Minibinder design against a putative quinol monooxygenase from Altererythrobacter

Target sequence: MIIVMGYIGLPAAEQDKAMEAISALVSATRQEVGCISYSFARDLLDPDIVRISEEWASEDALKAHGQQPHMAEFGKVAATLGITARALNRYVAGDGVPI

Starting binder: QKELLKKANNLFAFYFGLADFPEEYFTEELQKKFMMAFAEAFMAFYQVETEEEFEEVKEEFSSYMSELIDEVLENMEEREKEALQ

Modelled complex:
């Protein structure tokens, strides 16, 4: 399993403009083969941070995700936003165990 | 100036995903245009000293990149139509 975790800096004022594009990206991504979970979330203590969490069944699934039309469409919109930071990492993980 | 270059690098990261698209859609001609646009934008951003200059370069680069992305998406759409016939 592959976990992707991190954040983007997106000023709170820009987030309303981005909401439709984020919704389209997340909705389409959740339909992809091998997508276990995919979420954008506002940071409760820093309103200019959007947290990103993803779970993928395999490296191949994550690679295929990068080639989807909805990823290219989001890229066009993201370029019009005032993104201030981007920090994302991928991790190889075993199956999740409830805690 | 360092802060403005950091903003430019963040902008570039959102476009790097196109490099992974299949050559059926992201043709050799489009790949050349993509690489040339990046090189020109990098040189322009390197010379930027103000937020106003940054926004001008960003707007020009983003507009051109949007055109290239639209061509990739059109190629994908046409392939889908052919498969349905």
């Amino acid at each position: 399993m592959i976990i992707v975790m991190g954040y983007i800096g997106l000023p709170a004022a820009e987030q309303d403009k981005a909401m439709e594009a984020i919704s389209a990206l997340v909705s389409a991504t959740r339909q992809e083969v091998g997508c276990i979970s995919y979420s954008f979330a506002r940071d409760l203590l820093d309103p200019d941070i959007v947290r990103i969490s993803e779970e993928w069944a395999s490296e191949d699934a994550l690679k295929a995700h990068g080639q989807q039309p909805h990823m290219a469409e989001f890229g066009k919109v993201a370029a019009t936003l005032g993104i201030t930071a981007r920090a994302l990492n991928r991790y190889v993980a075993g199956d999740g165990v409830p805690i | 100036q360092k802060e403005l270059l950091k903003k430019a690098n963040n902008l570039f990261a959102f476009y790097f995903g196109l490099a992974d698209f299949p050559e059926e859609y992201f043709t050799e001609e489009l790949q050349k245009k993509f690489m040339m646009a990046f090189a020109e934008a990098f040189m322009a951003f390197y010379q930027v000293e103000t937020e106003e200059e940054f926004e001008e370069v960003k707007e020009e680069f983003s507009s051109y990149m949007s055109e290239l992305i639209d061509e990739v998406l059109e190629n994908m759409e046409e392939r889908e139509k052919e498969a349905l016939q």

All structures and effects described here are computed predictions, and none has been confirmed by experiment.

The first candidate carries the binder mutations P22K, I69L and L73V. Predicted verdict: impaired binder. Position 22 is in helix 1 and the other two are in helix 3. Neither the starting design nor this variant is placed reliably on the target, so contacts cannot explain the drop. The start remains the baseline, the design on which each new candidate is built.

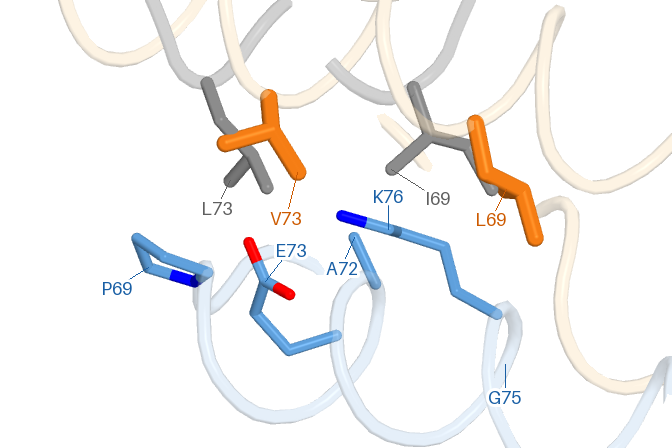
I69L and L73V near target P69, A72, E73, G75 and K76, with old side chains gray, new ones orange and target residues blue. Dashes in these pictures mark polar contacts in a single prediction; only those that persist from model to model count as bonds in the text.

From what the model says, F21S in helix 1, with S66A and M76F in helix 3, likely diminishes binding. The binder trades one aromatic ring for another elsewhere and loses a hydroxyl, but its placement is still too uncertain to interpret. The mutations are dropped.

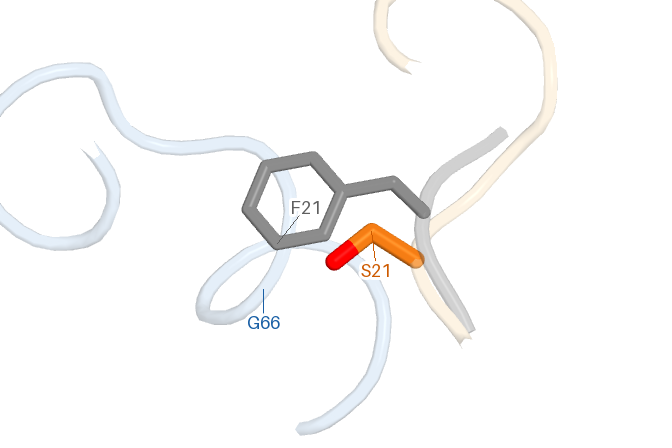
F21S near target G66, with the old binder superimposed on the new pose.

After F21S and I69Y, the binder is predicted to bind more loosely than the start. Helix 1 loses a ring and helix 3 gains one, again without a trustworthy pose to show why the pair fares poorly. The baseline stays.

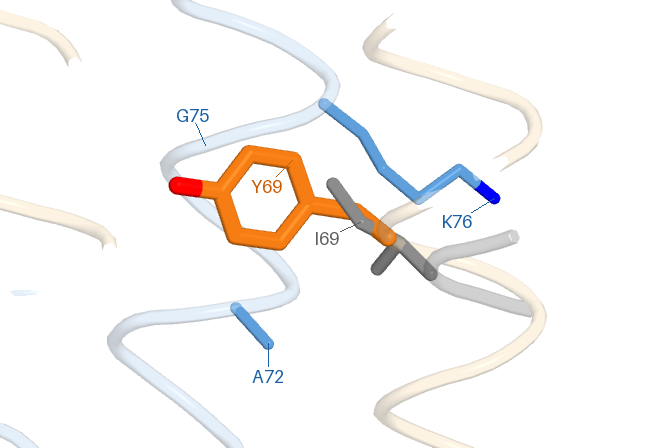
I69Y near target A72, G75 and K76.

For P22Q, K58R and I69Y together, the model expects binding to rise sharply. A defined interface appears. Binder Q22 hydrogen bonds to the backbone of target G66, and binder R58, in helix 3, to that of target A79. Binder Y69 lies against target A72, G75 and K76, where the small alanine and glycine plausibly leave room for a broad ring. Removing proline may also steady helix 1. No single mutation can take the credit, and all three enter the baseline.

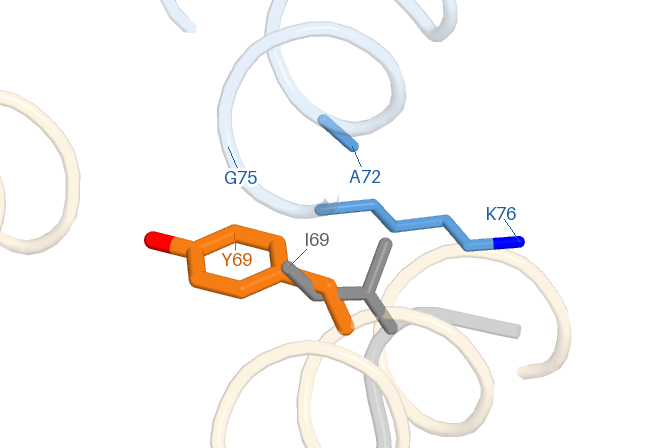
I69Y beside target A72, G75 and K76.

For the N10A variant, predicted affinity relative to the baseline rises. In helix 1, binder N10 touches target T84 and A85 and hydrogen bonds to the T84 backbone, whereas alanine keeps only the A85 contact. Binder F14 exchanges target R86 for G75, and binder L73 reaches target K76. A small, helix-favoring residue may let the binder settle better, outweighing the lost bond. N10A is carried forward.

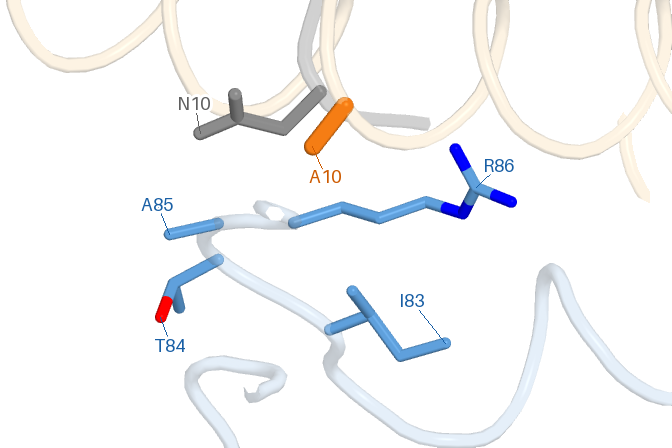
N10A beside target I83, T84, A85 and R86.

F21L in the binder is expected to lower affinity for the target. F21 rests against target K63 and G66, with a backbone hydrogen bond to target Q67. Leucine retains only G66, and binder F14 slips off target G75. These losses may account for the decline, though they do not show that a ring is required. The baseline is unchanged.

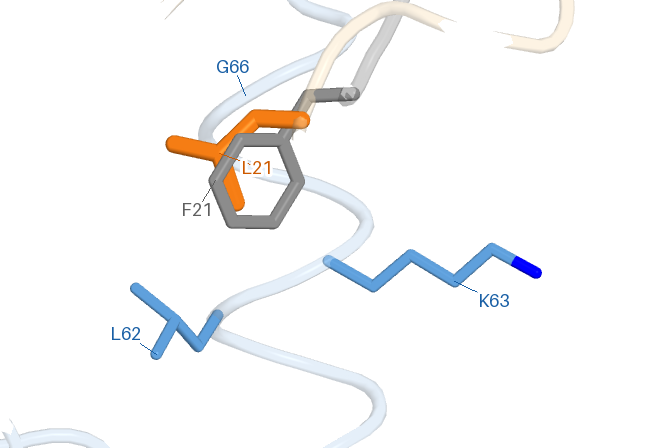
F21L beside target L62, K63 and G66.

The next candidate is M76L. Predicted verdict: severely impaired binder. Binder M76 stretches across target Q68, P69 and A72, while leucine reaches only P69. Both are hydrophobic, so the likely difference is shape, with the long, flexible methionine following a surface that the shorter, branched leucine cannot. M76 stays.

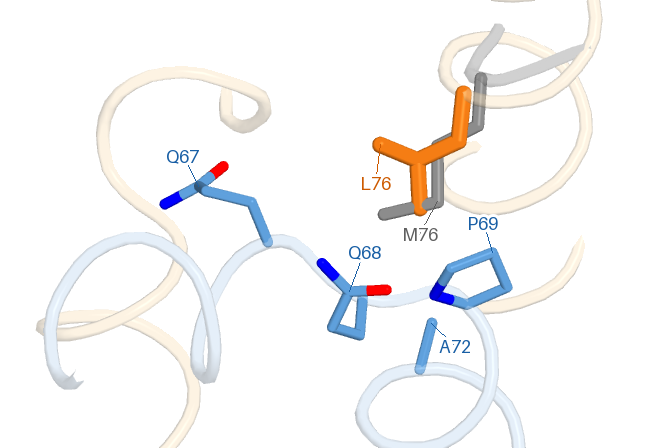
M76L beside target Q67, Q68, P69 and A72.

According to the model, Q22A likely weakens binding. The binder's glutamine hydrogen bonds to the backbone of target G66, which alanine only grazes. Binder L18 also loses target M71, and binder F21 loses target K63. The amide seems to help anchor this end of helix 1, and Q22 is retained.

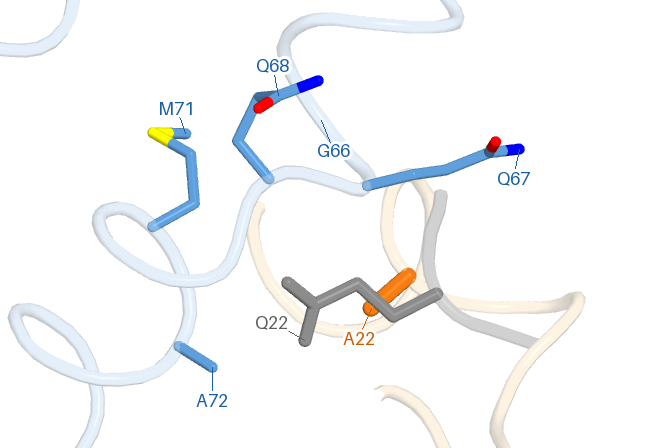
Q22A beside target G66, Q67, Q68, M71 and A72.

After S62E and M76A, both in helix 3, the binder is predicted to bind far more loosely. In the baseline, binder S62 sits against target A79, and binder M76 covers target Q68, P69 and A72. The variant has no dependable pose. A larger, charged residue may fit poorly beside A79, and alanine lacks methionine's reach, but the two effects cannot be separated. Neither mutation is kept.

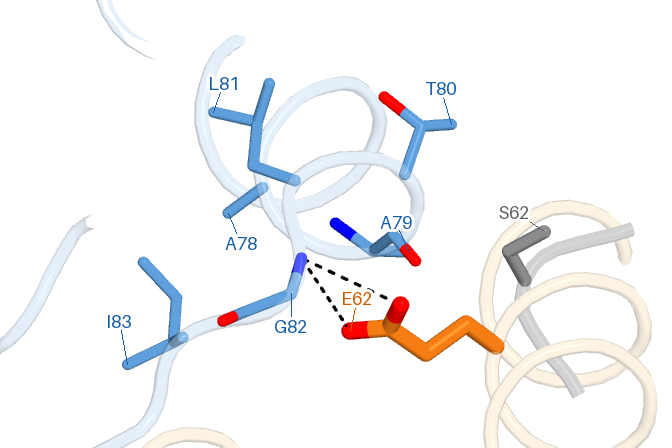
S62E near target A78, A79, T80, L81, G82 and I83.

With F21S and E24D in helix 1, the model expects binding to rise. Binder S21 keeps the contact with target G66 but gives up the phenylalanine's contact with K63 and the backbone bond to Q67. Binder residue 24 only brushes target Q67, before and after. These contacts do not explain the gain, and neither mutation is tested alone. F21S also appears in two unsuccessful variants of the start, so its value may depend on context. Both mutations join the baseline.

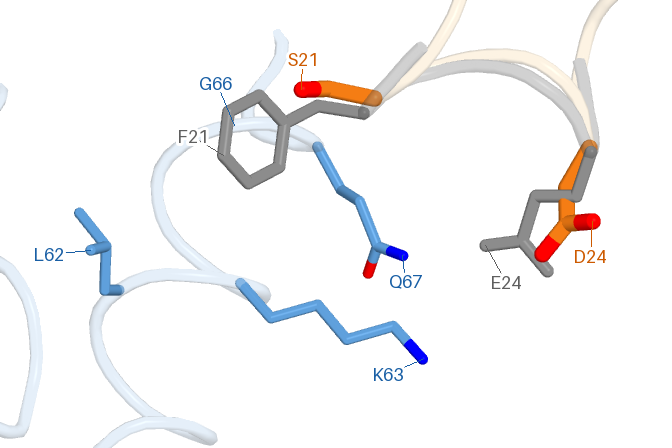
F21S and E24D beside target L62, K63, G66 and Q67.

For the variant with K7M in helix 1 and M76Q, predicted affinity falls steeply. Binder residue 7 touches target T84 as either lysine or methionine. Binder M76, which now covers target P69 and A72, gives way to a glutamine that keeps P69, loses A72 and hydrogen bonds to the backbone of target Q67. The new bond may be a poor exchange for nonpolar coverage, although K7M could share the blame. The baseline holds.

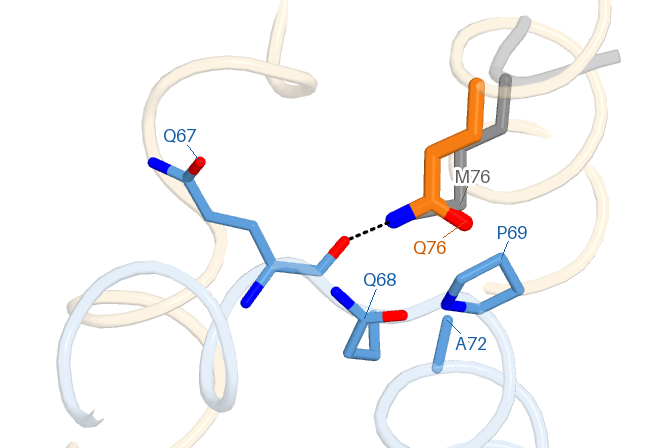
M76Q beside target Q67, Q68, P69 and A72.

M43A, S66I and M76Q in the binder are expected to lower affinity greatly. Position 43, in helix 2, has no lasting target contact in either form. Binder S66 only skims target K76, whereas isoleucine presses against K76 and A79, and binder Q76 again trades target A72 for a bond to the Q67 backbone. Binder F14 and Y69 both lose target G75, and binder L11 loses A79, suggesting a shifted fit. The set is discarded.

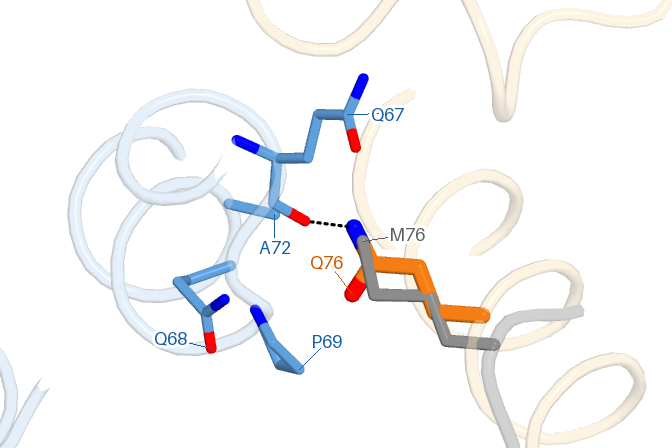
M76Q beside target Q67, Q68, P69 and A72.

The next entry is Y15H, in helix 1. Predicted verdict: severely impaired binder. Binder Y15 lies against target G75 and A79 and hydrogen bonds to the backbone of both. Histidine touches target A78 and A79 but makes neither bond, and binder R58 and L11 lose their hold on A79 as well. Tyrosine's length and hydroxyl appear to secure this whole patch, so Y15 stays.

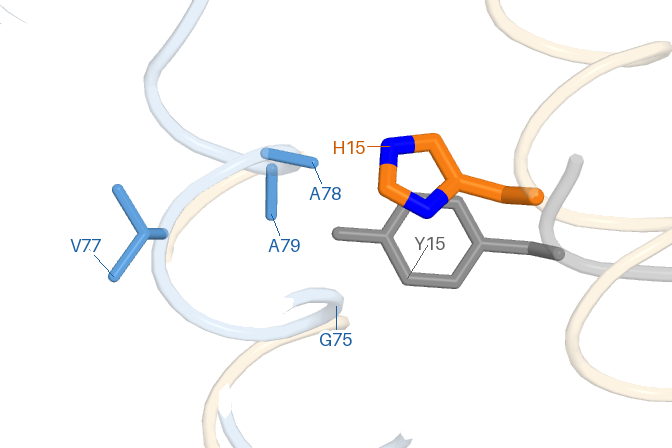
Y15H beside target G75, V77, A78 and A79.

From what the model says, K7M with S66I likely diminishes binding a great deal. Binder M7 keeps the lysine's contact with target T84, and binder I66 leans on target K76 more than serine does. Binder S21 gains a backbone hydrogen bond to target Q67, but binder Q22 loses the one it makes to the Q68 backbone in this baseline. These modest changes do not readily explain so large a drop, and the pair is set aside.

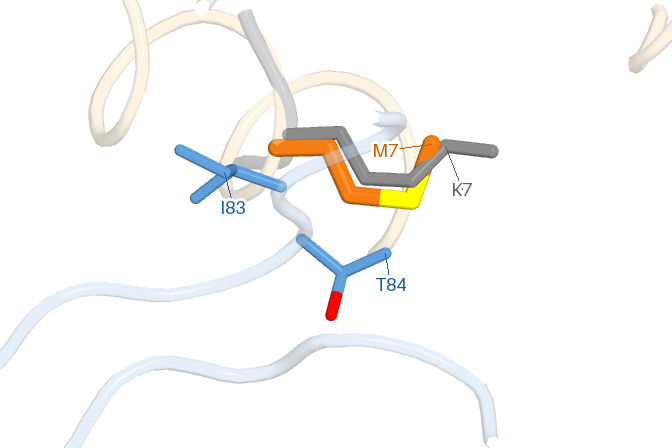
K7M beside target I83 and T84.

After K7M alone, the binder is predicted to bind more loosely. The contact with target T84 persists, but binder F14 leaves target G75 and binder Q22 again loses its bond to target Q68. The local contact offers no explanation, though a charged residue may simply suit this edge of the interface better. The milder decline suggests that S66I adds to the damage in the previous candidate. K7 is retained.

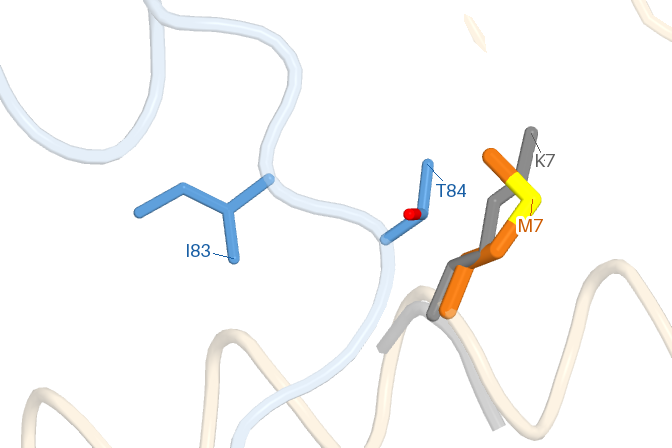
K7M beside target I83 and T84.

For Y15H, M65I and M76Q, the model expects binding to fall sharply. In helix 3, binder M65 makes only glancing contact with target G75, while isoleucine meets target A79. Binder H15 again lacks the bonds to the target G75 and A79 backbone, and binder Q76 again misses target A72. Y15H causes a large drop by itself, so little can be concluded about M65I. The baseline stands.

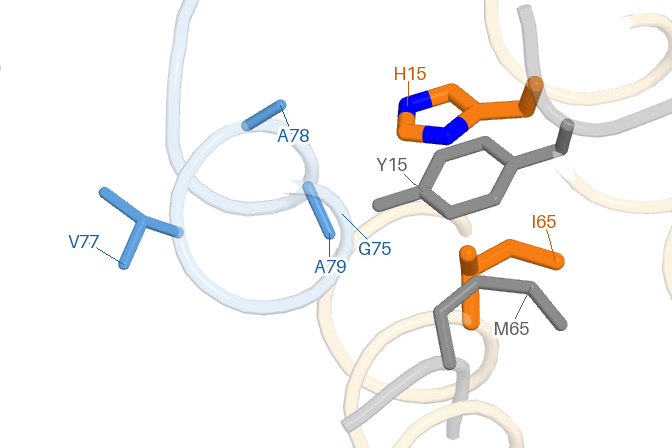
Y15H and M65I beside target G75, V77, A78 and A79.

For the variant with F14Y, D70I and L73M, predicted affinity falls far below the baseline. In helix 1, binder F14 nestles against target F74, G75 and A78. In helix 3, binder D70 forms a salt bridge with target K76, and binder L73 covers target P69, A72 and E73. The variant cannot be placed with confidence. Isoleucine cannot form the salt bridge, and tyrosine may push a hydroxyl into a nonpolar site, but the individual costs are unknown. None is adopted.

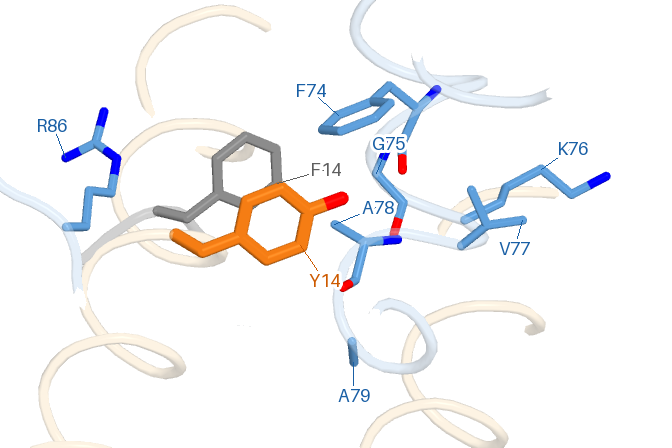
F14Y near target F74, G75, K76, V77, A78, A79 and R86, with the variant superimposed on the earlier design's pose.

Y15W, Q22H and S66Q in the binder are expected to reduce affinity severely. No reliable pose remains. Tryptophan lacks the hydroxyl of binder Y15, and histidine may not reproduce the way binder Q22 bonds to the target G66 and Q68 backbone while resting on A72. Glutamine also adds bulk near target K76. Any of these could contribute, and all are dropped.

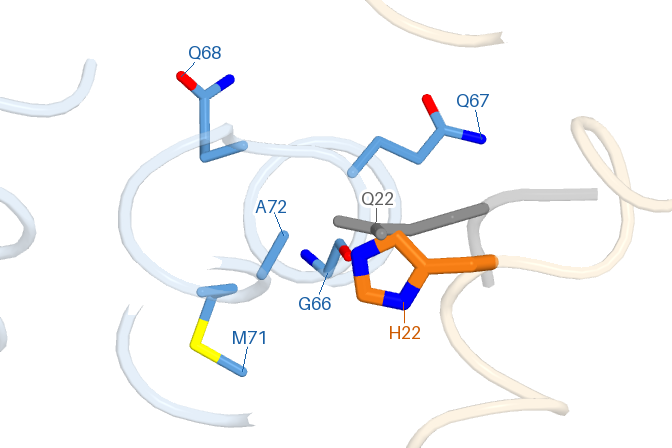
Q22H near target G66, Q67, Q68, M71 and A72.

S66I is also tried alone. Predicted verdict: severely impaired binder. Where serine hardly meets target K76, isoleucine contacts both K76 and A79. However, binder L11 loses target A79, and binder F14 and Y69 lose target G75. The branched side chain probably acts as a wedge, making its own contacts at the expense of more useful ones. S66 stays.

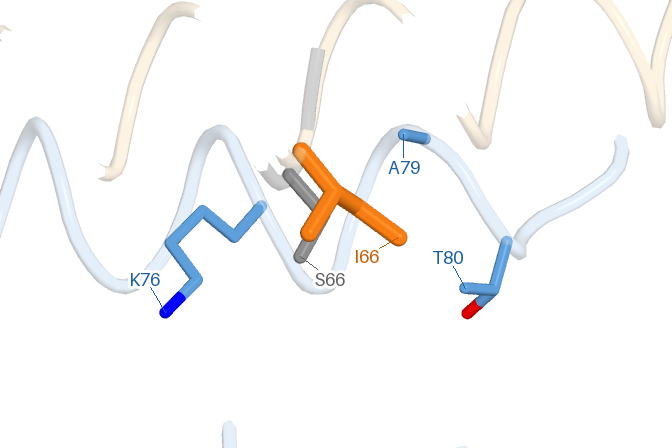
S66I beside target K76, A79 and T80.

The best design overall carries N10A, F21S, P22Q, E24D, K58R and I69Y. It has a confidently modelled interface and is predicted to bind far better than the start.

Final binder: QKELLKKANALFAFYFGLADSQEDYFTEELQKKFMMAFAEAFMAFYQVETEEEFEEVREEFSSYMSELYDEVLENMEEREKEALQ

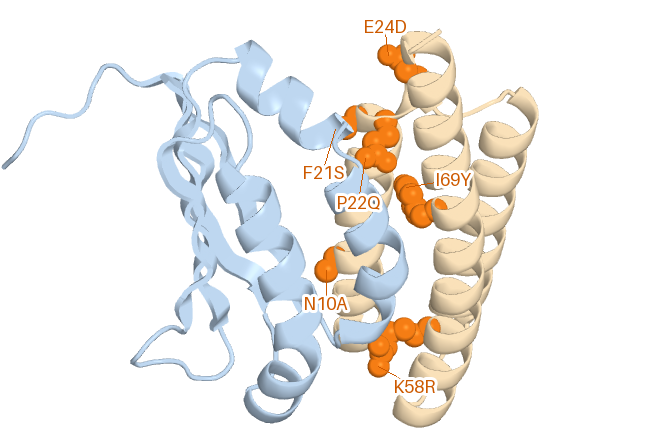
The final complex, with the target pale blue, the binder pale orange and side chains that differ from the start as orange spheres.

The predictions favor a binder that lays helices 1 and 3 along the target's largely helical stretch from G66 to A79. This surface is rich in glycine and alanine, and appears to suit broad nonpolar side chains together with polar groups that reach its backbone. Binder F14 and Y69 supply rings around target G75, binder L11 and L18 cover target A79 and M71, and binder L73 and the long, unbranched M76 cover target P69 and A72. The polar anchors are binder Y15 to the target G75 and A79 backbone, Q22 to the G66 and Q68 backbone, R58 to the A79 backbone, and D70 to the K76 side chain. Single mutations support Y15, Q22 and M76 most directly, while the case for the others rests on contacts and combined changes.

Around this core, the predictions favor lysine at binder position 7, alanine at 10, serine at 66 and, less certainly, serine at 21 and 62, with aspartate at 24. They weigh against shortening the side chains at 15, 22 or 76, putting a polar residue at 76, and adding bulk at 66. A new contact or hydrogen bond is not enough to help, particularly when the binder loses its fit around target G75 and A79.